# A nanobody against Clostridium FlgN

The target was the flagellar biosynthesis protein FlgN from Clostridium.

Target sequence: MKNQLKGILEEELKAIKALIDILEAQHELLVLQDVFKLEAITKDIDDCSRNLARAEGLRRSLIGKESIKKIVEEVDGKEITHIYDEMVKAINALVIQKETNELLIKQSLSYTNSMLAMISPKKEPVVYNGYGKIKR

Starting nanobody, numbered sequentially along the chain: QVQLQESGGGLVQAGGSLRLSCVASGRISDIYIMVWFRQAPGKERKFVAAIDGSTTNYAESVKGRFTISRDNAKNTVHLQMNSLKPEDTAVYYCHSENKYTGRDYWGKGTQVTVSS

Computed backbone of the complex, before any changes:
């Protein structure tokens, strides 16, 4: 129970942080109004969102409708309490980043739609040679 | 903002091993491609190894001798260097690139010297 709960919370925290990171990248692309990169990142944002939803589902399968705060308090483990505290901080950061990006999307919608009417170029793979990364 | 700091360099005899570490001040995750470069005196900086998620790439001159790995939980990237040769003597740089935005960061480098 205790080790299983710790592992599930660690995976959920990892999924939250991954979503924050990719939304921070989206934020930067929104500021730059880089329509092609914004289109390219959308699939990966969806994948991160689904992975978080899967991690939440595993947690709910373990603890049901019980309050995660109450369960963490009852287990009274230092590691689990730390992970939970980090999750709360990460969820707050995620909400802020999501709301910020949604506002920027709304403000940029007309410009972004005009740029998306153009044919997207093929996304180039990362290629390295003896001197470094080759960009296309 | 990501700041990178390399460590683990030093003097080693040919045939020896070193393990370089690169610690990031901010969170690194799979959206960052982590790369090691090296620069010998008077030469151009050259690619050594890269890790993108679980996918690794190596320069031909180091394949089979060097191994790149990352530990995202510790914000650390490692370069295990085995069977070192005098030709491996260089300053080794850690490099981070956000694969979506292209924003990149460089460490200050760590000296590796391989004596014969």
């Amino acid at each position: 129970m205790k080790n299983q709960l710790k592992g599930i919370l660690e995976e959920e925290l990892k999924a939250i942080k991954a979503l924050i990171d990719i939304l921070e990248a989206q934020h930067e692309l929104l500021v730059l109004q880089d329509v092609f990169k914004l289109e390219a990142i959308t699939k990966d944002i969806d994948d991160c969102s689904r992975n978080l939803a899967r991690a939440e589902g595993l947690r709910r399968s373990l603890i049901g409708k019980e309050s995660i705060k109450k369960i963490v308090e009852e287990v009274d483990g230092k590691e689990i309490t730390h992970i939970y505290d980090e999750m709360v901080k990460a969820i707050n950061a995620l909400v802020i980043q999501k709301e910020t990006n949604e506002l920027l999307i709304k403000q940029s919608l007309s410009y972004t739609n005009s740029m998306l009417a153009m044919i997207s170029p093929k996304k180039e793979p990362v290629v390295y040679n003896g001197y470094g990364k080759i960009k296309r | 903002q990501v700041q990178l700091q390399e460590s683990g360099g030093g003097l080693v005899q040919a045939g020896g091993s070193l393990r370089l570490s690169c610690v990031a001040s901010g969170r690194i995750s799979d959206i960052y491609i982590m790369v090691w470069f090296r620069q010998a005196p008077g030469k151009e900086r050259k690619f050594v190894a890269a890790i993108d998620g679980s996918t690794t790439n190596y320069a031909e001159s180091v394949k089979g001798r060097f191994t790149i790995s990352r530990d995202n939980a510790k914000n650390t990237v490692h370069l295990q260097m085995n069977s070192l040769k005098p030709e491996d003597t260089a300053v080794y740089y850690c490099h981070s690139e956000n694969k979506y935005t292209g924003r990149d960061y460089w460490g200050k480098g760590t000296q590796v010297t391989v004596s014969s």

All structures and binding effects described here were computational predictions, not laboratory measurements.

## The loops at the target's helices and tail

In the first trial, I31F/E97M likely made the binder looser than the incumbent, the starting design. The binder's I31, in CDR1, had rested against target D21, and its E97, in CDR3, had formed a salt bridge with target K133. The variant could not be placed reliably on the target. Added bulk at 31 or lost charge at 97 might have been responsible.

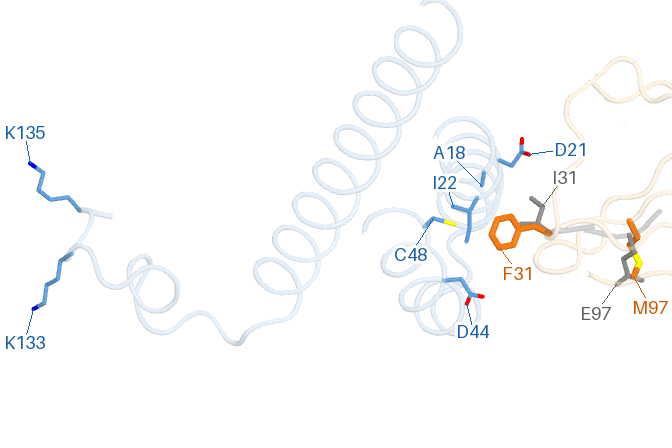
I31F/E97M, with old side chains in gray, new ones in orange and target residues, including D21, I22 and K133, in blue. These views use one predicted model apiece and draw its polar contacts as dashes; some don't hold up in repeat predictions, and the text doesn't count them.

For R27N/N98D, predicted affinity fell relative to the incumbent. R27 in CDR1 had lain against target K17 and paired with target D21, while N98 in CDR3 only grazed target A25. No dependable complex emerged. Removing a positive charge and adding a negative one plausibly suited this acidic surface poorly.

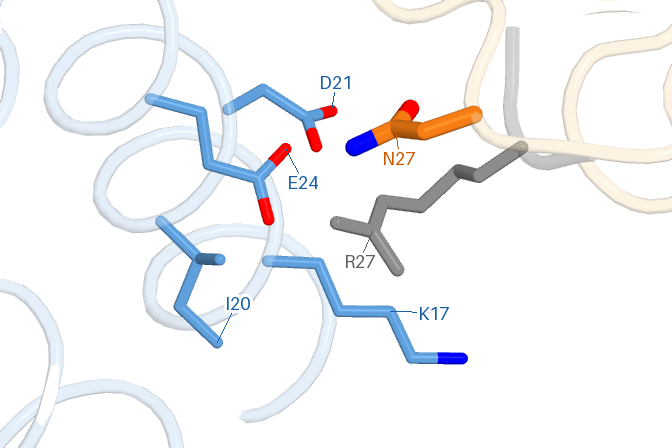
R27N near target K17, D21 and E24, with the variant laid onto the earlier design's pose.

In terms of predicted binding, I33R/Y100F was neither a gain nor a loss, and the incumbent stayed. In CDR1, arginine gave up I33's contact with target V126. In CDR3, phenylalanine kept Y100's packing against target I22, A25, I41 and D44 but lacked the hydroxyl that hydrogen-bonded to D44. That bond appeared dispensable here, although the binder also shifted position.

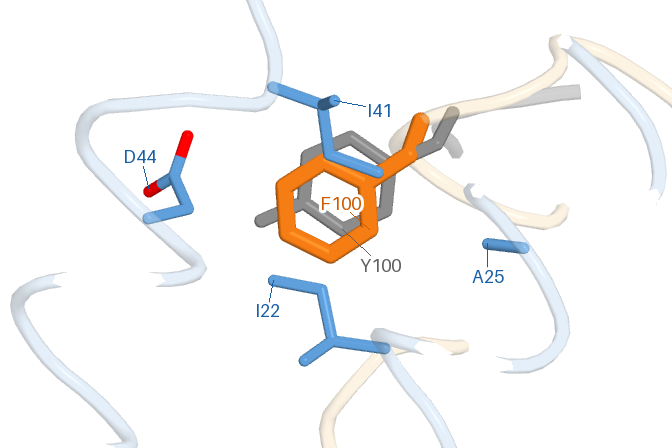
Y100F among target I22, A25, I41 and D44.

S29D/E97D was modelled as an affinity-reducing change. S29 in CDR1 had hydrogen-bonded to target D21, so an aspartate there risked repulsion. D97 kept its charge but had less reach toward target K133. With the variant's placement uncertain, both explanations remained inferences.

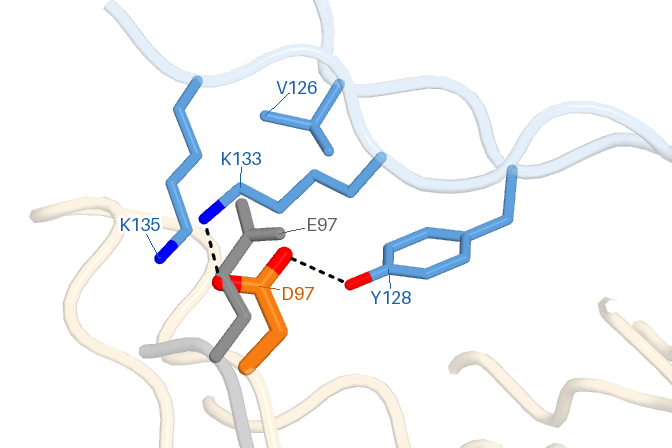
E97D near target V126, Y128, K133 and K135.

## CDR3 and CDR1 along the helical face

Y100W/G102T seemed to diminish predicted affinity. It enlarged the ring lying against target I22 and I41 and replaced a flexible CDR3 glycine that only brushed target K135. Either edit could have strained the loop, but the model gave no trustworthy arrangement to inspect.

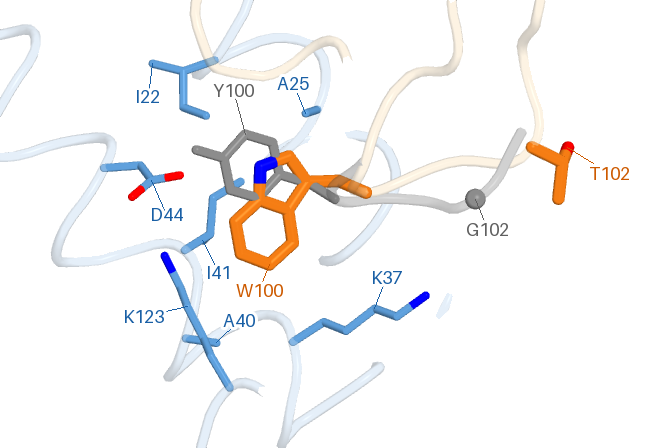
Y100W/G102T with target I22, A25, I41, D44 and neighbouring residues.

Scoring N57W/R103N suggested poorer binding. N57 in CDR2 had no lasting contact with the target, whereas R103 in CDR3 formed a salt bridge with target E28. Neutral asparagine could not supply that pairing. The variant found no convincing position, and the tryptophan could not be excluded as a cause.

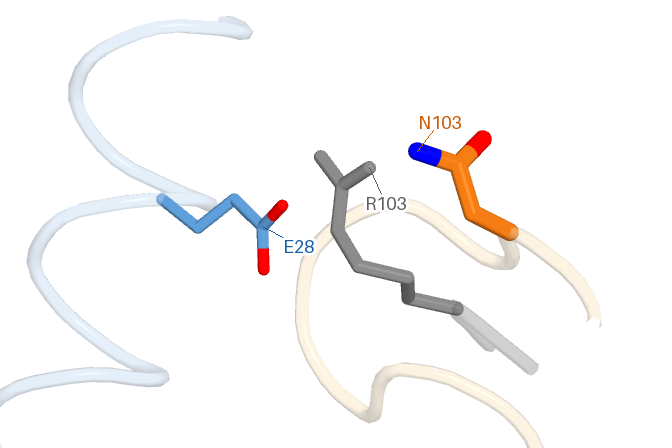
R103N beside target E28, with the variant laid onto the earlier design's pose.

S29K/D30S likely made the binder much tighter, and it became the incumbent. S29 had offered a hydrogen bond to target D21; K29 instead lay against D21 and reached a salt bridge with target E24. D30 had made no stable contact, but S30 gained a backbone hydrogen bond to D21. Adding a positive charge and removing a negative one probably made CDR1 a better match for this acidic patch, though neither edit was tested alone.

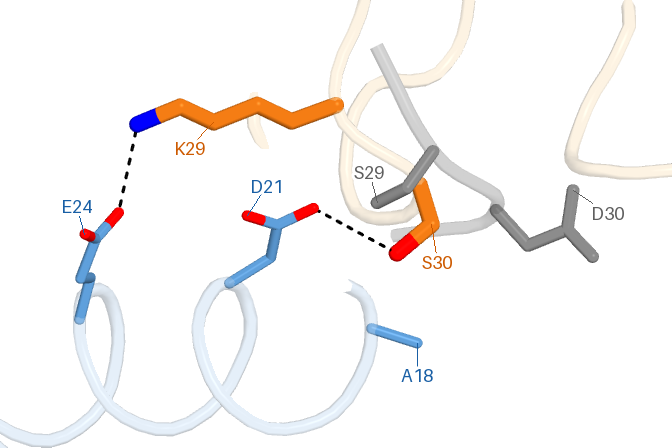
S29K/D30S beside target A18, D21 and E24.

For N98L/T101F, computed affinity fell sharply relative to the new incumbent. The binder's T101 had nestled against target A25, E28 and L29, with a backbone hydrogen bond to target K37. A phenyl ring may have been too large there, and leucine also made the peripheral position 98 hydrophobic. No reliable complex was available to distinguish these effects.

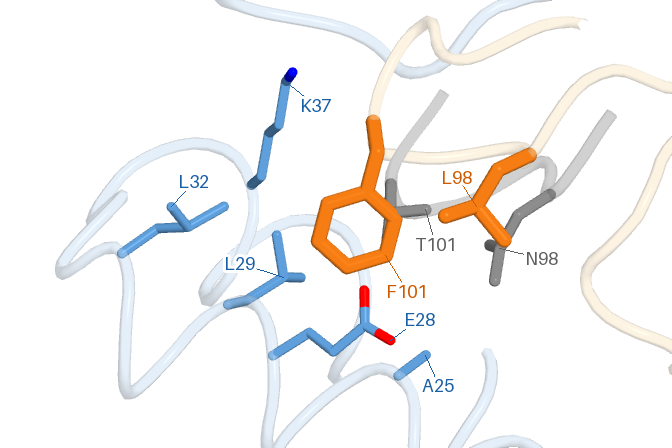
N98L/T101F near target A25, E28, L29, L32 and K37.

## Around target I22 and E28

In predicted binding, I31V/R103P was a step backward. I31 had by now been touching both target D21 and I22, and the shorter valine kept only D21. Proline removed R103's salt bridge with target E28, and the nearby backbone bond from T101 to target K37 also disappeared. Proline's rigidity may have distorted CDR3, but both loops had lost contacts.

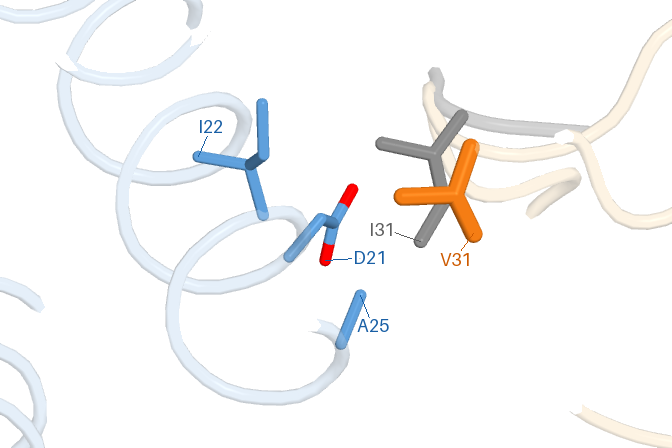
I31V beside target D21, I22 and A25.

Y100W/R103S was modelled as a strongly affinity-reducing change. Tryptophan kept the tyrosine's packing partners, added target L29, A40 and P125, and made a backbone hydrogen bond to target K37. However, the hydrogen bond to target D44 vanished, and S103 could not replace the bridge to target E28. The binder's T101 also lost its hold on target A25, L29 and K37. The larger ring may have gained contacts at its neighbour's expense.

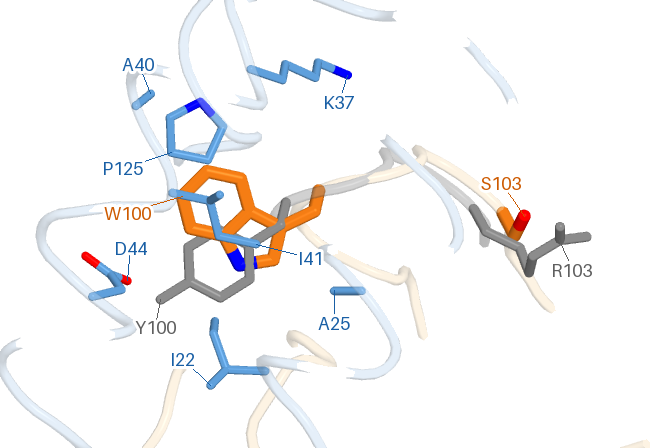
Y100W among target I22, A25, K37, A40, I41, D44 and P125.

I31T/S54G seemed to enhance predicted affinity greatly, and both edits were carried into the new incumbent. Threonine touched target D21 and I22, just as isoleucine had. Position 54 in CDR2 had no persistent target contact before or after, so the contacts did not explain the gain. Threonine's hydroxyl might have suited the charged surroundings, which would also fit the poorer results with nonpolar valine and phenylalanine, or glycine might have eased a turn in CDR2.

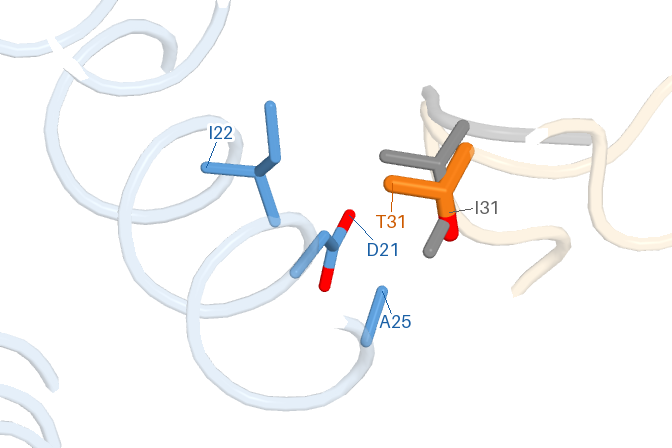
I31T beside target D21, I22 and A25.

## Around target D21 and A25

Scoring R27T/T101R suggested much poorer binding than the incumbent's. Threonine at 27 could not maintain the salt bridge to target D21. Arginine at 101 put a long, charged side chain where a compact one had fitted against target A25 and L29, near the positive target K37. Both were plausible liabilities, but the binder's position remained unresolved.

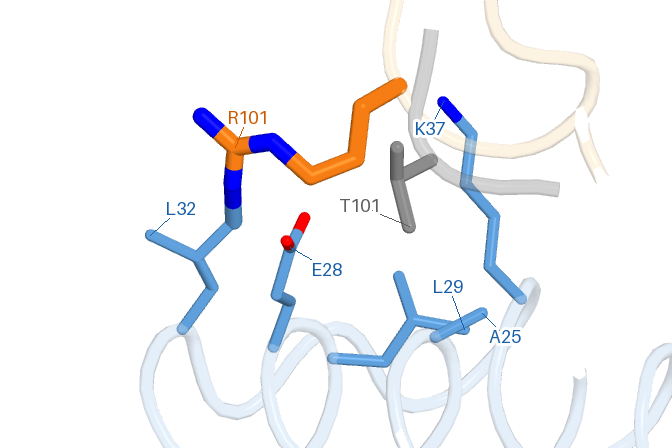
T101R near target A25, E28, L29, L32 and K37.

R27M/Y100L likely made the binder far looser. Methionine lost R27's bridge to target D21 and found no replacement. Leucine still touched target I22, A25, I41 and D44, but without the hydrogen bond to D44. Since the F100 variant had tolerated losing that bond, the missing charge at 27 or the missing aromatic ring at 100 was the likelier cause.

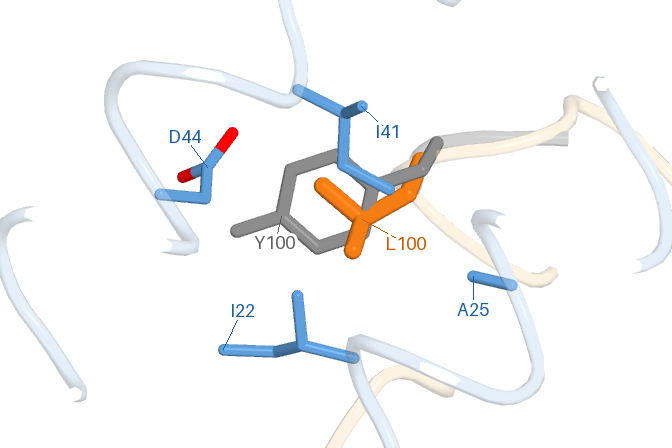
Y100L among target I22, A25, I41 and D44.

For S30N/N98K, predicted affinity dropped steeply. N30 preserved the hydrogen bonds that S30 now made to target D21 and added contact with target A18. K98 went beyond N98's glancing contact with target A25 to form a salt bridge with target E28. Yet the binder shifted, R103 lost its own bridge to E28, and T101 lost target A25 and K37. The lysine may have competed for an acidic partner already in use.

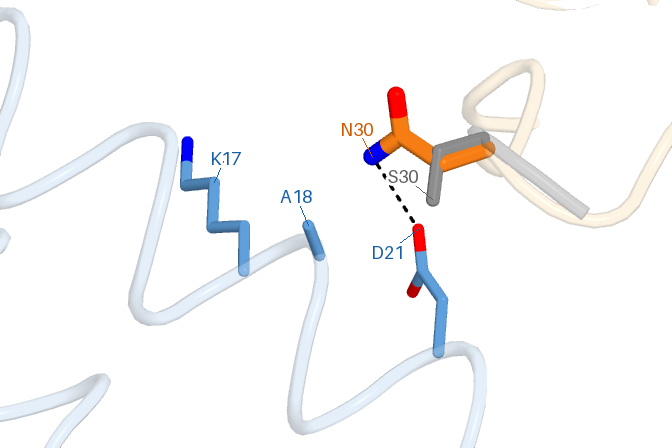
S30N beside target K17, A18 and D21.

In predicted binding, S30G/N98L was a large step backward. Glycine removed the serine hydroxyl beside target D21 and may have made CDR1 too flexible. Leucine again replaced the polar N98 near target A25. As with the earlier L98 variant, no credible placement emerged, so the loss could not be assigned to position 30 alone.

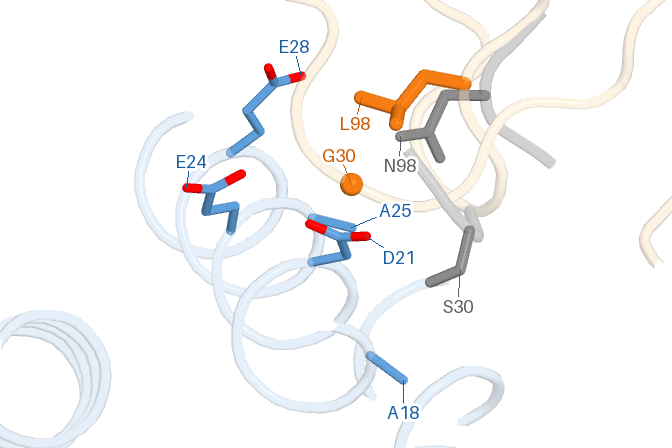
S30G/N98L near target A18, D21, E24, A25 and E28, with the variant laid onto the earlier design's pose.

## The interface as a whole

The best design carried S29K/D30S/I31T/S54G. Its interface was modelled with confidence, and it was predicted to bind far better than the start.

Final nanobody: QVQLQESGGGLVQAGGSLRLSCVASGRIKSTYIMVWFRQAPGKERKFVAAIDGGTTNYAESVKGRFTISRDNAKNTVHLQMNSLKPEDTAVYYCHSENKYTGRDYWGKGTQVTVSS

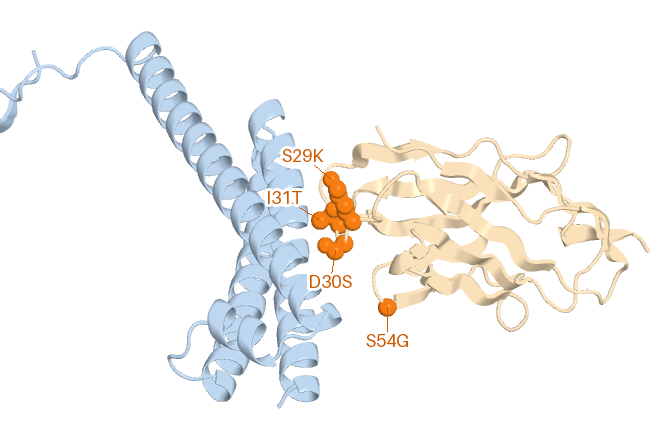
The final complex, with the target in pale blue, the binder in pale orange and side chains that differ from the start as orange spheres.

The predictions favored a binder that met the target's acidic helical face with well-placed positive charges: R27 at target D21, K29 at target E24 and R103 at target E28. Small polar residues completed CDR1, with S30 hydrogen-bonding to target D21 and T31 resting against target D21 and I22. CDR3 supplied a tyrosine, or possibly a phenylalanine, at 100 against target I22, A25, I41 and D44, and a compact threonine at 101 against target A25, E28 and L29. The starting contacts with the target's tail were not among those carrying the final interface.

The predictions disfavored variants that removed either arginine, added acidic residues near the target's acidic patch, put tryptophan or leucine at 100, enlarged 101 or replaced N98. Because edits came in pairs, these preferences were inferred from combinations. Overall, the predictions favored new contacts that left the existing salt bridges and CDR3 packing in place.